The target is a 4Fe-4S ferredoxin-type domain-containing protein.

Target sequence: MEHIVKPWHGIPREEIDWHPEVDEELCIGCGLCVTGCGRMVYRFDYEKKNPVVFAPLNCMVACVTCFNTCPQHAISFPSVSTIHKWIKKHKLIQKTREELDSNREKFELPK

Starting nanobody: EVQLVESGGGLVQAGGSLRLSCVASGITSDGYALAWYRQPPGNERDWVATIQGYYIKYADSVKGRFTVSRDNAKNTLYLQMNSLEPEDTATYYCWDYYNNIWGQGTLVTVSS

Predicted starting complex, target first:
């Protein structure tokens, strides 16, 4: 069975604090974020009529689709700068250059 | 194969405490979301709490009284239930979100 959660550029997903938060005071309970998330991050509490961030680690790093589509602007994420700090901290640019060089056949344009 | 086995249920007086266990064999990563649910007699299952990695979310009805923890070495999920009330009487289940696998359940009865 494949894990649905995978490391991001070799960093364990649980070390990356990237997931939505919902402001229950602003949320109208429309469910758009729940039905629209293909990563199954959300479930819906039918009694309270609000979304629940049920599986936050399923959120794709840097994804903000639900933030952009929420009609009440009730969804927030950490700053994008936190991702750039991770890129610098883990020297991901150097690692990615090495990966490209070592795996040319995998990544080059098809002929 | 994923298997979930709950234990630790029993009869307890109001105000008491119980700790439930869910042994989750076949789950190899804490990136999987696991959850506790409960089904009161004659009612539908209600969500209690979810854990994924370091993240834990509780239903409002149990927040502050129940605590979830995980022992990865034993592949075991725990539910510590404090300040129990008769309304907490239910069969408690653990659930694997991605495989849609439920345990057999463990009965908790809280007497007044």
């Amino acid at each position: 069975m494949e894990h649905i959660v995978k490391p991001w550029h070799g960093i364990p997903r649980e070390e990356i604090d990237w997931h939505p938060e919902v402001d229950e005071e602003l949320c109208i309970g429309c469910g758009l974020c729940v039905t629209g998330c293909g990563r199954m991050v959300y479930r819906f509490d039918y009694e309270k009529k609000n979304p629940v961030v049920f599986a936050p680690l399923n959120c794709m790093v840097a994804c903000v689709t639900c933030f952009n589509t929420c009609p009440q602007h009730a969804i927030s994420f950490p700053s994008v700068s936190t991702i750039h700090k991770w890129i610098k901290k883990h020297k991901l640019i150097q690692k990615t250059r090495e990966e490209l060089d070592s795996n040319r056949e995998k990544f080059e344009l098809p002929k | 194969e994923v298997q979930l086995v709950e234990s630790g249920g029993g009869l307890v007086q109001a105000g008491g405490s119980l700790r439930l266990s869910c042994v989750a064999s076949g789950i190899t990563s804490d990136g999987y979301a696991l959850a506790w649910y409960r089904q009161p007699p004659g009612n539908e299952r209600d969500w209690v709490a979810t854990i994924q990695g370091y993240y834990i979310k509780y239903a409002d009805s149990v927040k502050g009284r129940f605590t979830v923890s995980r022992d990865n070495a034993k592949n075991t999920l725990y539910l510590q239930m404090n300040s129990l009330e008769p309304e907490d009487t239910a069969t408690y289940y653990c659930w694997d979100y991605y495989n849609n696998i439920w345990g057999q359940g463990t009965l908790v009865t809280v007497s007044s």

Every structure and outcome here is a computed prediction, and no binding has been measured.

The first trial puts alanine in place of Tyr97 and aspartate in place of Tyr98, both in the binder's CDR3 loop (numbering is sequential along each chain). The starting design has no reliable pose, so what these tyrosines touch is unknown. The pair is expected to help, and becomes the running best. Ala97 rests against the target's Phe54, while Asp98 grazes the target's Met1 and His3. This trial alone cannot say which mutation is responsible.

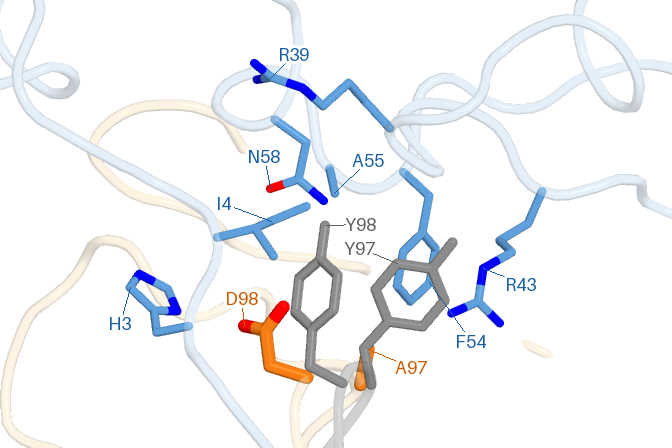
Alanine in place of Tyr97 and aspartate in place of Tyr98, with old side chains gray, new ones orange, and target residues including His3, Arg43 and Phe54 blue. Each close-up shows one of several predicted models, with close polar atoms joined by dashes; the text follows the consensus of the predictions, so the two can differ.

Next, CDR2 takes valine in place of Thr50 and histidine in place of Tyr55. Thr50 lies against the target's Phe54 and hydrogen-bonds to its backbone. Tyr55 touches the target's His19, Val53 and Pro56, and hydrogen-bonds to the Val53 backbone. The result is superior by the score, and both mutations carry forward. Val50 keeps the Phe54 contact and His55 meets the target's His19, Pro56 and Leu57, although both hydrogen bonds go and the binder's Ala97 eases off Phe54. Nonpolar fit may matter more here than those bonds.

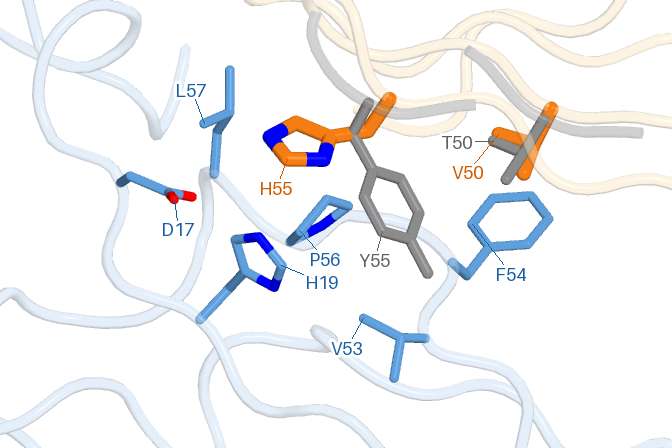
Valine in place of Thr50 and histidine in place of Tyr55, with the target's His19, Phe54, Pro56 and Leu57.

In the same loop, the third trial tries alanine in place of Gly53 and phenylalanine in place of Tyr54. The glycine just brushes the target's Leu57, and the tyrosine has no consistent partner. The score is about level, so the running best stands. Ala53 skims the target's Glu14 and Leu57 while the new ring finds no lasting contact, which suggests that little has been added.

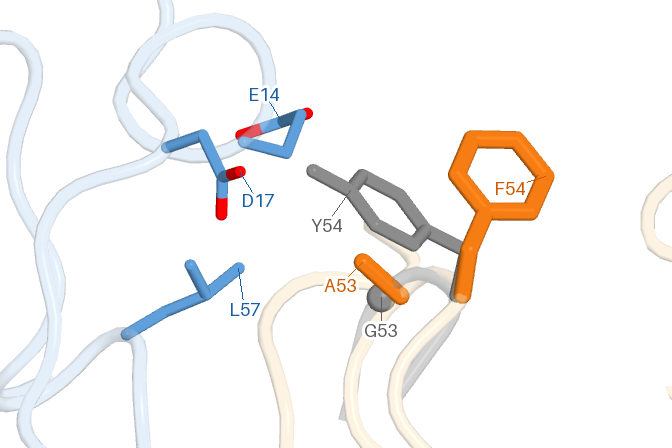
Alanine in place of Gly53 and phenylalanine in place of Tyr54, with the target's Glu14, Asp17 and Leu57.

Then comes methionine in place of Gln52. This CDR2 glutamine nestles against the target's Ala55, Pro56 and Leu57, hydrogen-bonding to the Leu57 backbone and to neighboring Asn58. The variant is a far poorer predicted binder and is dropped. It has no dependable pose to inspect, but methionine is similar in size and lacks the amide, so the missing hydrogen bonds are the likely cause.

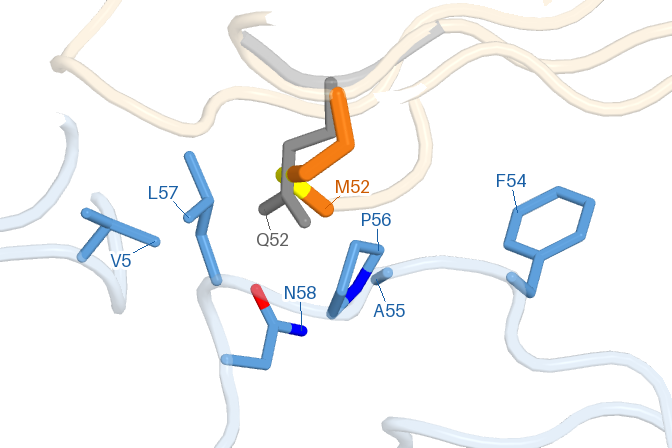
Methionine in place of Gln52, laid onto the earlier design's pose beside the target's Ala55, Pro56, Leu57 and Asn58.

In CDR1, phenylalanine goes in place of Gly31, which lightly touches the target's His3, Val5, Glu14 and Leu57. The mutation is expected to hurt and is not kept. The ring does settle against His3 and Val5, so the contacts alone do not explain the loss. The loop may need glycine's flexibility or small size.

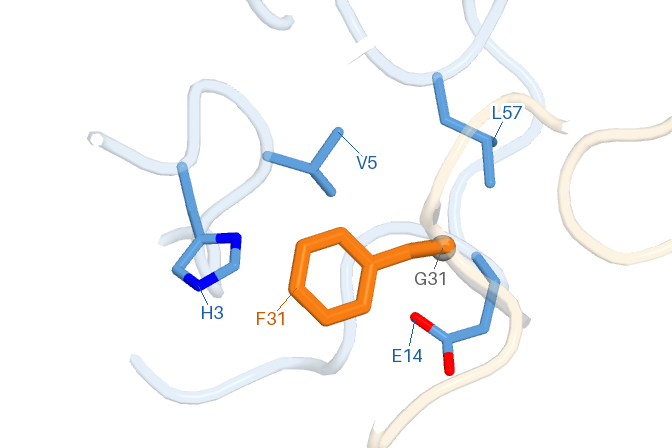
Phenylalanine in place of Gly31, with the target's His3, Val5, Glu14 and Leu57.

The sixth trial combines leucine in place of His55 with tyrosine in place of Asn99. His55 sits against the target's His19, Pro56 and Leu57, while Asn99, in CDR3, only grazes the target's Met1. The combination is inferior by the score and is set aside. Leu55 loses the Leu57 contact, whereas Tyr99 covers the target's Met1, Glu2 and His3 and hydrogen-bonds to the His3 backbone. Either mutation could be at fault, and added contacts evidently guarantee nothing.

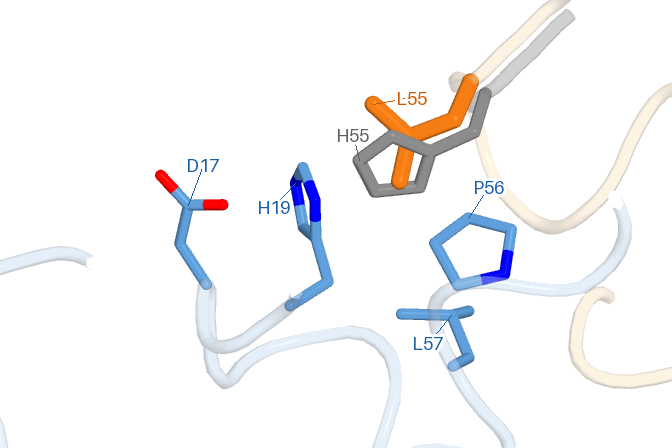
Leucine in place of His55, with the target's Asp17, His19, Pro56 and Leu57.

Another pair follows: glutamate in place of Asp30 in CDR1, and glycine in place of Ala97 in CDR3. Asp30 lies near a like charge, the target's Glu14, and Ala97 faintly touches the target's Arg43 and Phe54. This design is a far poorer predicted binder, and neither mutation stays. Glu30 remains near Glu14, and the Gly97 backbone hydrogen-bonds to Arg43. Phe54 gains the binder's Ala33 as a partner but loses its Trp47. A looser CDR3 or disturbed packing might be responsible, though the two mutations cannot be separated.

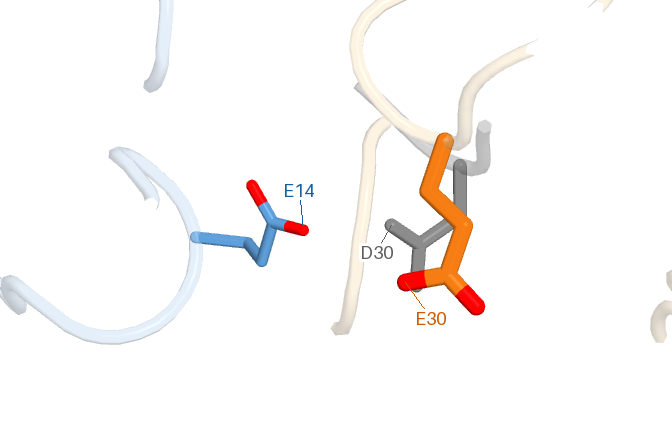
Glutamate in place of Asp30, with the target's Glu14.

Glycine in place of Asp30 removes the negative charge facing the target's Glu14. It is expected to make little difference, and the aspartate stays. Gly30 brushes the target's Glu14 and Leu57, while the binder's His55 slips off Leu57. Any relief from repulsion may be small or offset.

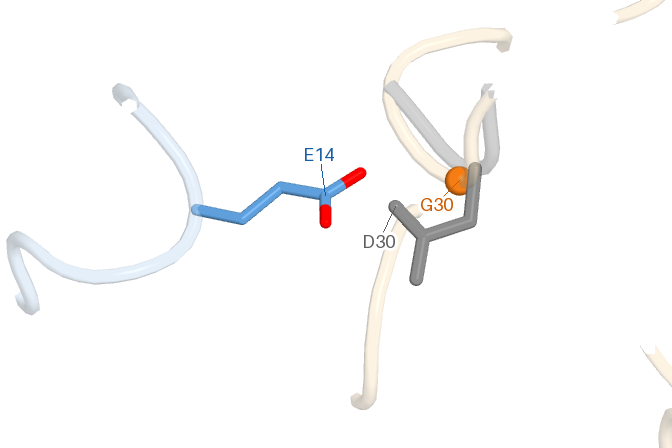
Glycine in place of Asp30, with the target's Glu14.

Alanine in place of Asp30 removes the same charge near Glu14 but leaves a methyl group. The score is again about even, leaving the running best unchanged. Ala30 makes only glancing contact with Glu14. Together, the two neutral replacements suggest that this charge pairing costs little.

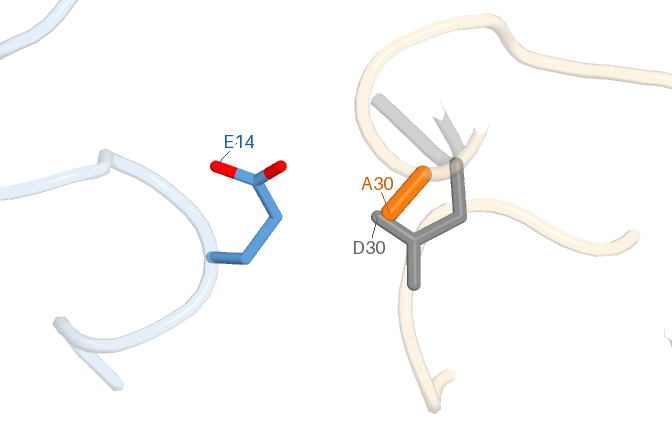
Alanine in place of Asp30, with the target's Glu14.

At the end of CDR1, the tenth trial puts leucine in place of Ala35, whose methyl group meets the target's Phe54. The variant is far inferior by the score and is discarded. It cannot be placed on the target with confidence. Leucine probably crowds the space that the Phe54 ring needs.

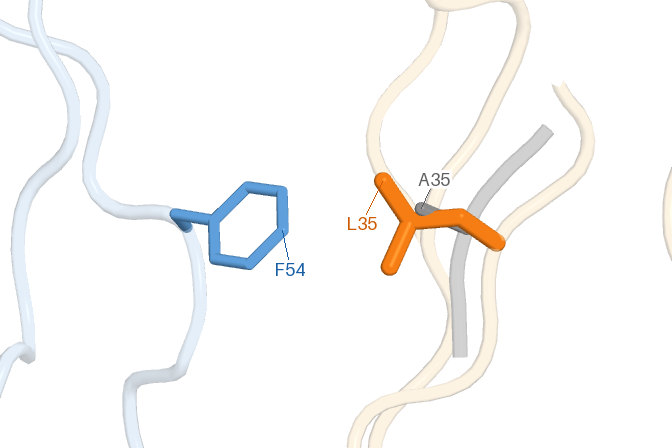
Leucine in place of Ala35, with the target's Phe54.

Phenylalanine in place of Tyr54 now appears on its own, removing the hydroxyl from a CDR2 residue with no stable target contact. Predicted binding is about the same, and tyrosine is retained. The new ring only just reaches the target's Glu14, so the hydroxyl seems to matter little.

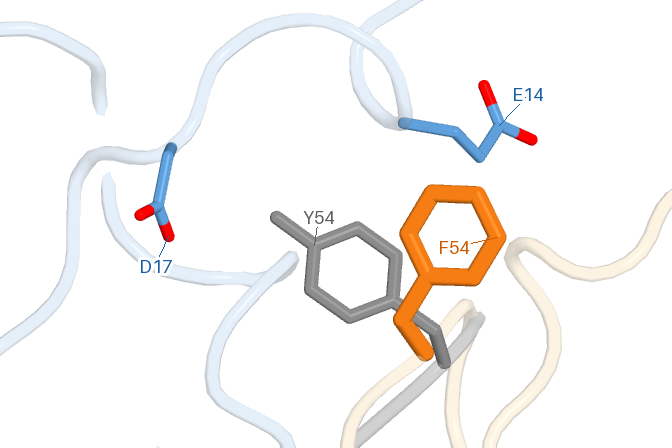
Phenylalanine in place of Tyr54, with the target's Glu14 and Asp17.

The next trial puts tyrosine in place of Ala97, restoring the starting residue where alanine skims the target's Arg43 and Phe54. This is a better predicted binder and becomes the running best. Tyr97 fits against the target's Met1, Met40, Arg43, Phe54 and Ala55, with hydrogen bonds to the Met40 backbone and to Arg43. Elsewhere in the binder, Asp98 gains a backbone-to-backbone hydrogen bond with Met1, while Ala35 loses its packing against Phe54 and Trp95 its packing against Arg43. A large ring with a polar tip plausibly suits this mixed surface. The result also hints that Asp98 drives the first trial's gain, though CDR2 has changed in between.

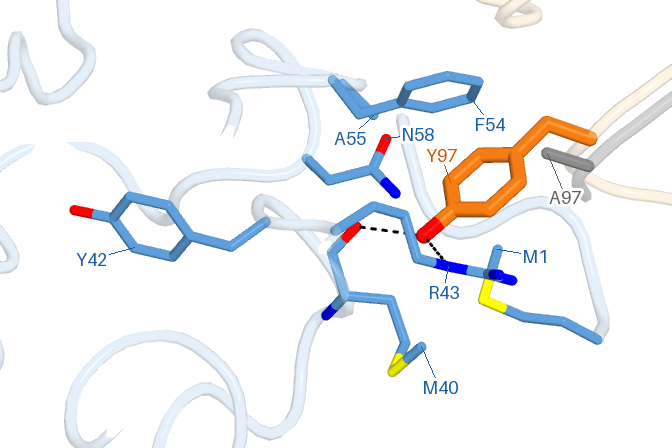
Tyrosine in place of Ala97, with the target's Met1, Met40, Arg43, Phe54 and Ala55.

Back in CDR2, asparagine goes in place of Tyr54, which now grazes the target's Glu14. The mutation is expected neither to help nor to hurt, and is not adopted. Asn54 holds no regular contact, suggesting that even the ring is dispensable.

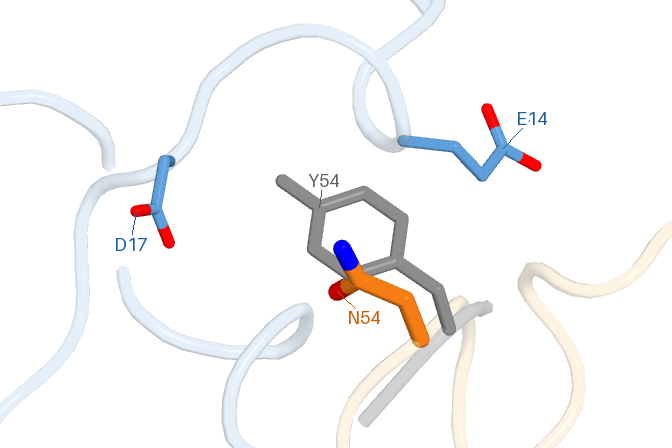
Asparagine in place of Tyr54, with the target's Glu14 and Asp17.

Next door, aspartate in place of Gly53 adds a charged side chain where the binder lightly touches the target's Leu57. It is expected to hurt badly, so glycine stays. No trustworthy pose emerges. Since alanine is tolerated here in the third trial, the likely trouble is aspartate's greater size or its charge, close to the target's nonpolar Leu57 and acidic Glu14.

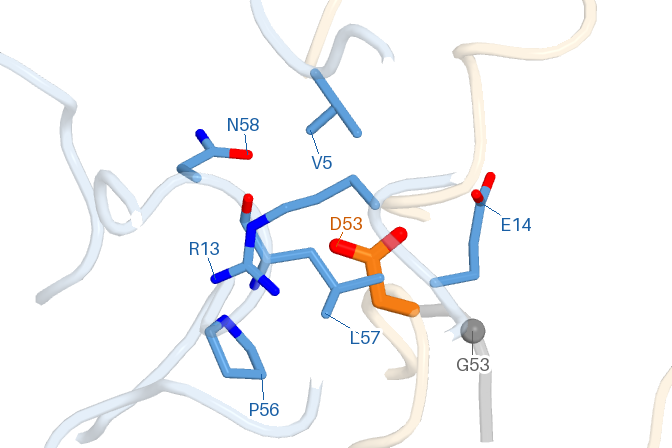
Aspartate in place of Gly53, laid onto the earlier design's pose near the target's Glu14, Pro56, Leu57 and Asn58.

The fifteenth trial puts serine in place of Asn99, the CDR3 residue that brushes the target's Met1. The variant is superior by the score and takes over as the running best. Ser99 touches Met1 just as faintly, while the binder's Asp30 now rests against the target's Glu14. The local contacts do not explain the gain, which might come from a subtle change in loop shape.

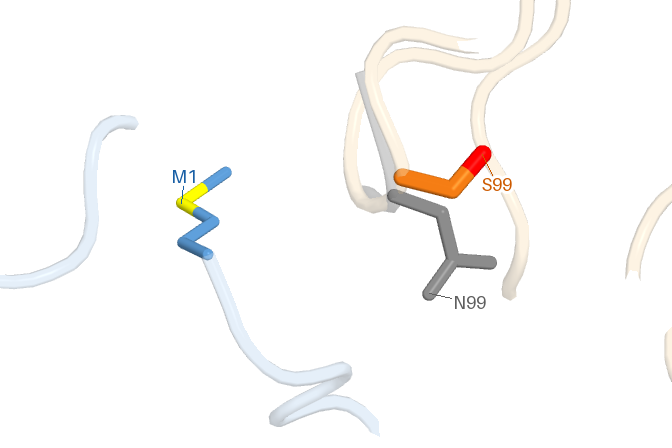
Serine in place of Asn99, with the target's Met1.

Beside it, threonine goes in place of Asp98, which pairs backbones with the target's Met1 and both touches and hydrogen-bonds to the target's His3. The result is a poorer predicted binder and is left behind. Thr98 keeps the backbone bond and lies against Met1 and His3, but the hydrogen bond to His3 is gone. Aspartate's carboxylate is probably the better partner for that histidine.

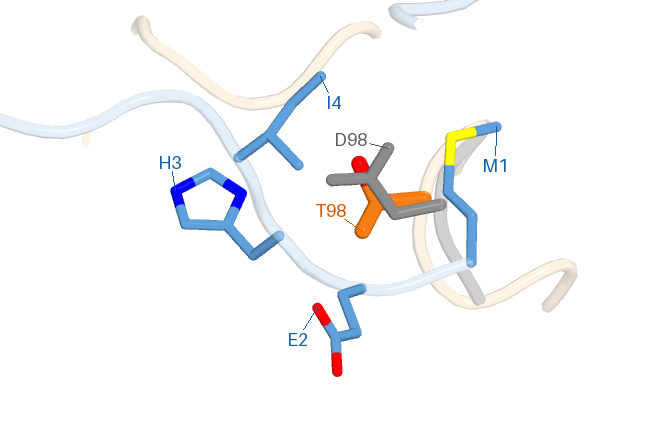
Threonine in place of Asp98, with the target's Met1, Glu2, His3 and Ile4.

Histidine in place of Tyr54 changes the CDR2 ring that skims the target's Glu14. The two designs are comparable by the score, so the running best holds. His54 has no persistent partner, and the binder's Lys63 comes near a like charge, the target's Lys48. As with phenylalanine and asparagine, the position seems too peripheral to matter much.

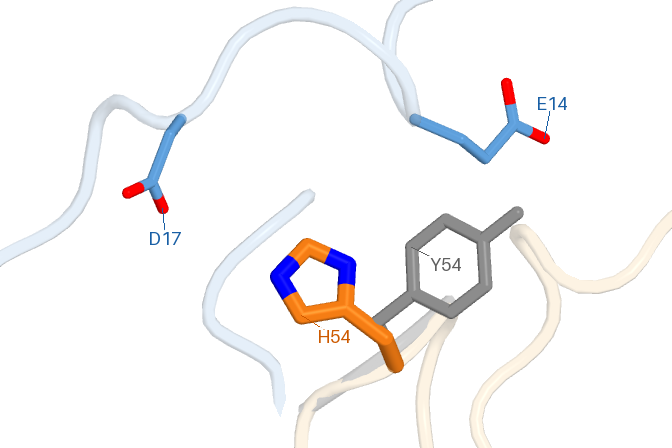
Histidine in place of Tyr54, with the target's Glu14 and Asp17.

The overall best is the design from the fifteenth trial, a far better predicted binder than the start, with a confidently modelled interface. It carries valine in place of Thr50, histidine in place of Tyr55, aspartate in place of Tyr98 and serine in place of Asn99, with position 97 back to tyrosine.

Final sequence: EVQLVESGGGLVQAGGSLRLSCVASGITSDGYALAWYRQPPGNERDWVAVIQGYHIKYADSVKGRFTVSRDNAKNTLYLQMNSLEPEDTATYYCWDYDSNIWGQGTLVTVSS

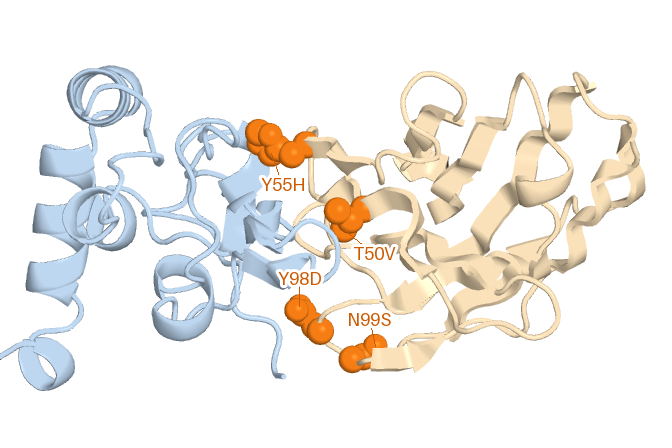
The whole final complex, with the target pale blue, the binder pale orange, and side chains that differ from the start as orange spheres.

The predictions favor a binder that surrounds the target's Phe54 with nonpolar and aromatic side chains, here Trp47, Val50, Trp95 and Tyr97, the last also hydrogen-bonding to the target's Met40 backbone. They favor a glutamine at binder position 52 to hydrogen-bond with the target's Leu57 backbone and Asn58, and an aspartate at 98 to engage the target's His3. Histidine at 55 fits against the target's His19, Pro56 and Leu57, though it is only tested alongside other mutations, and serine is preferred to asparagine at 99. The binder's framework Asp60 adds a modelled salt bridge to the target's Lys48, whose importance is untested.

The predictions disfavor bulk at binder positions 31 and 35, methionine at 52, aspartate at 53 and threonine at 98. They are largely indifferent to the replacements tried at 54 and to removing the charge at 30. Overall, they favor leaving room for the target's Phe54 and keeping the hydrogen-bonding side chains at binder positions 52, 97 and 98.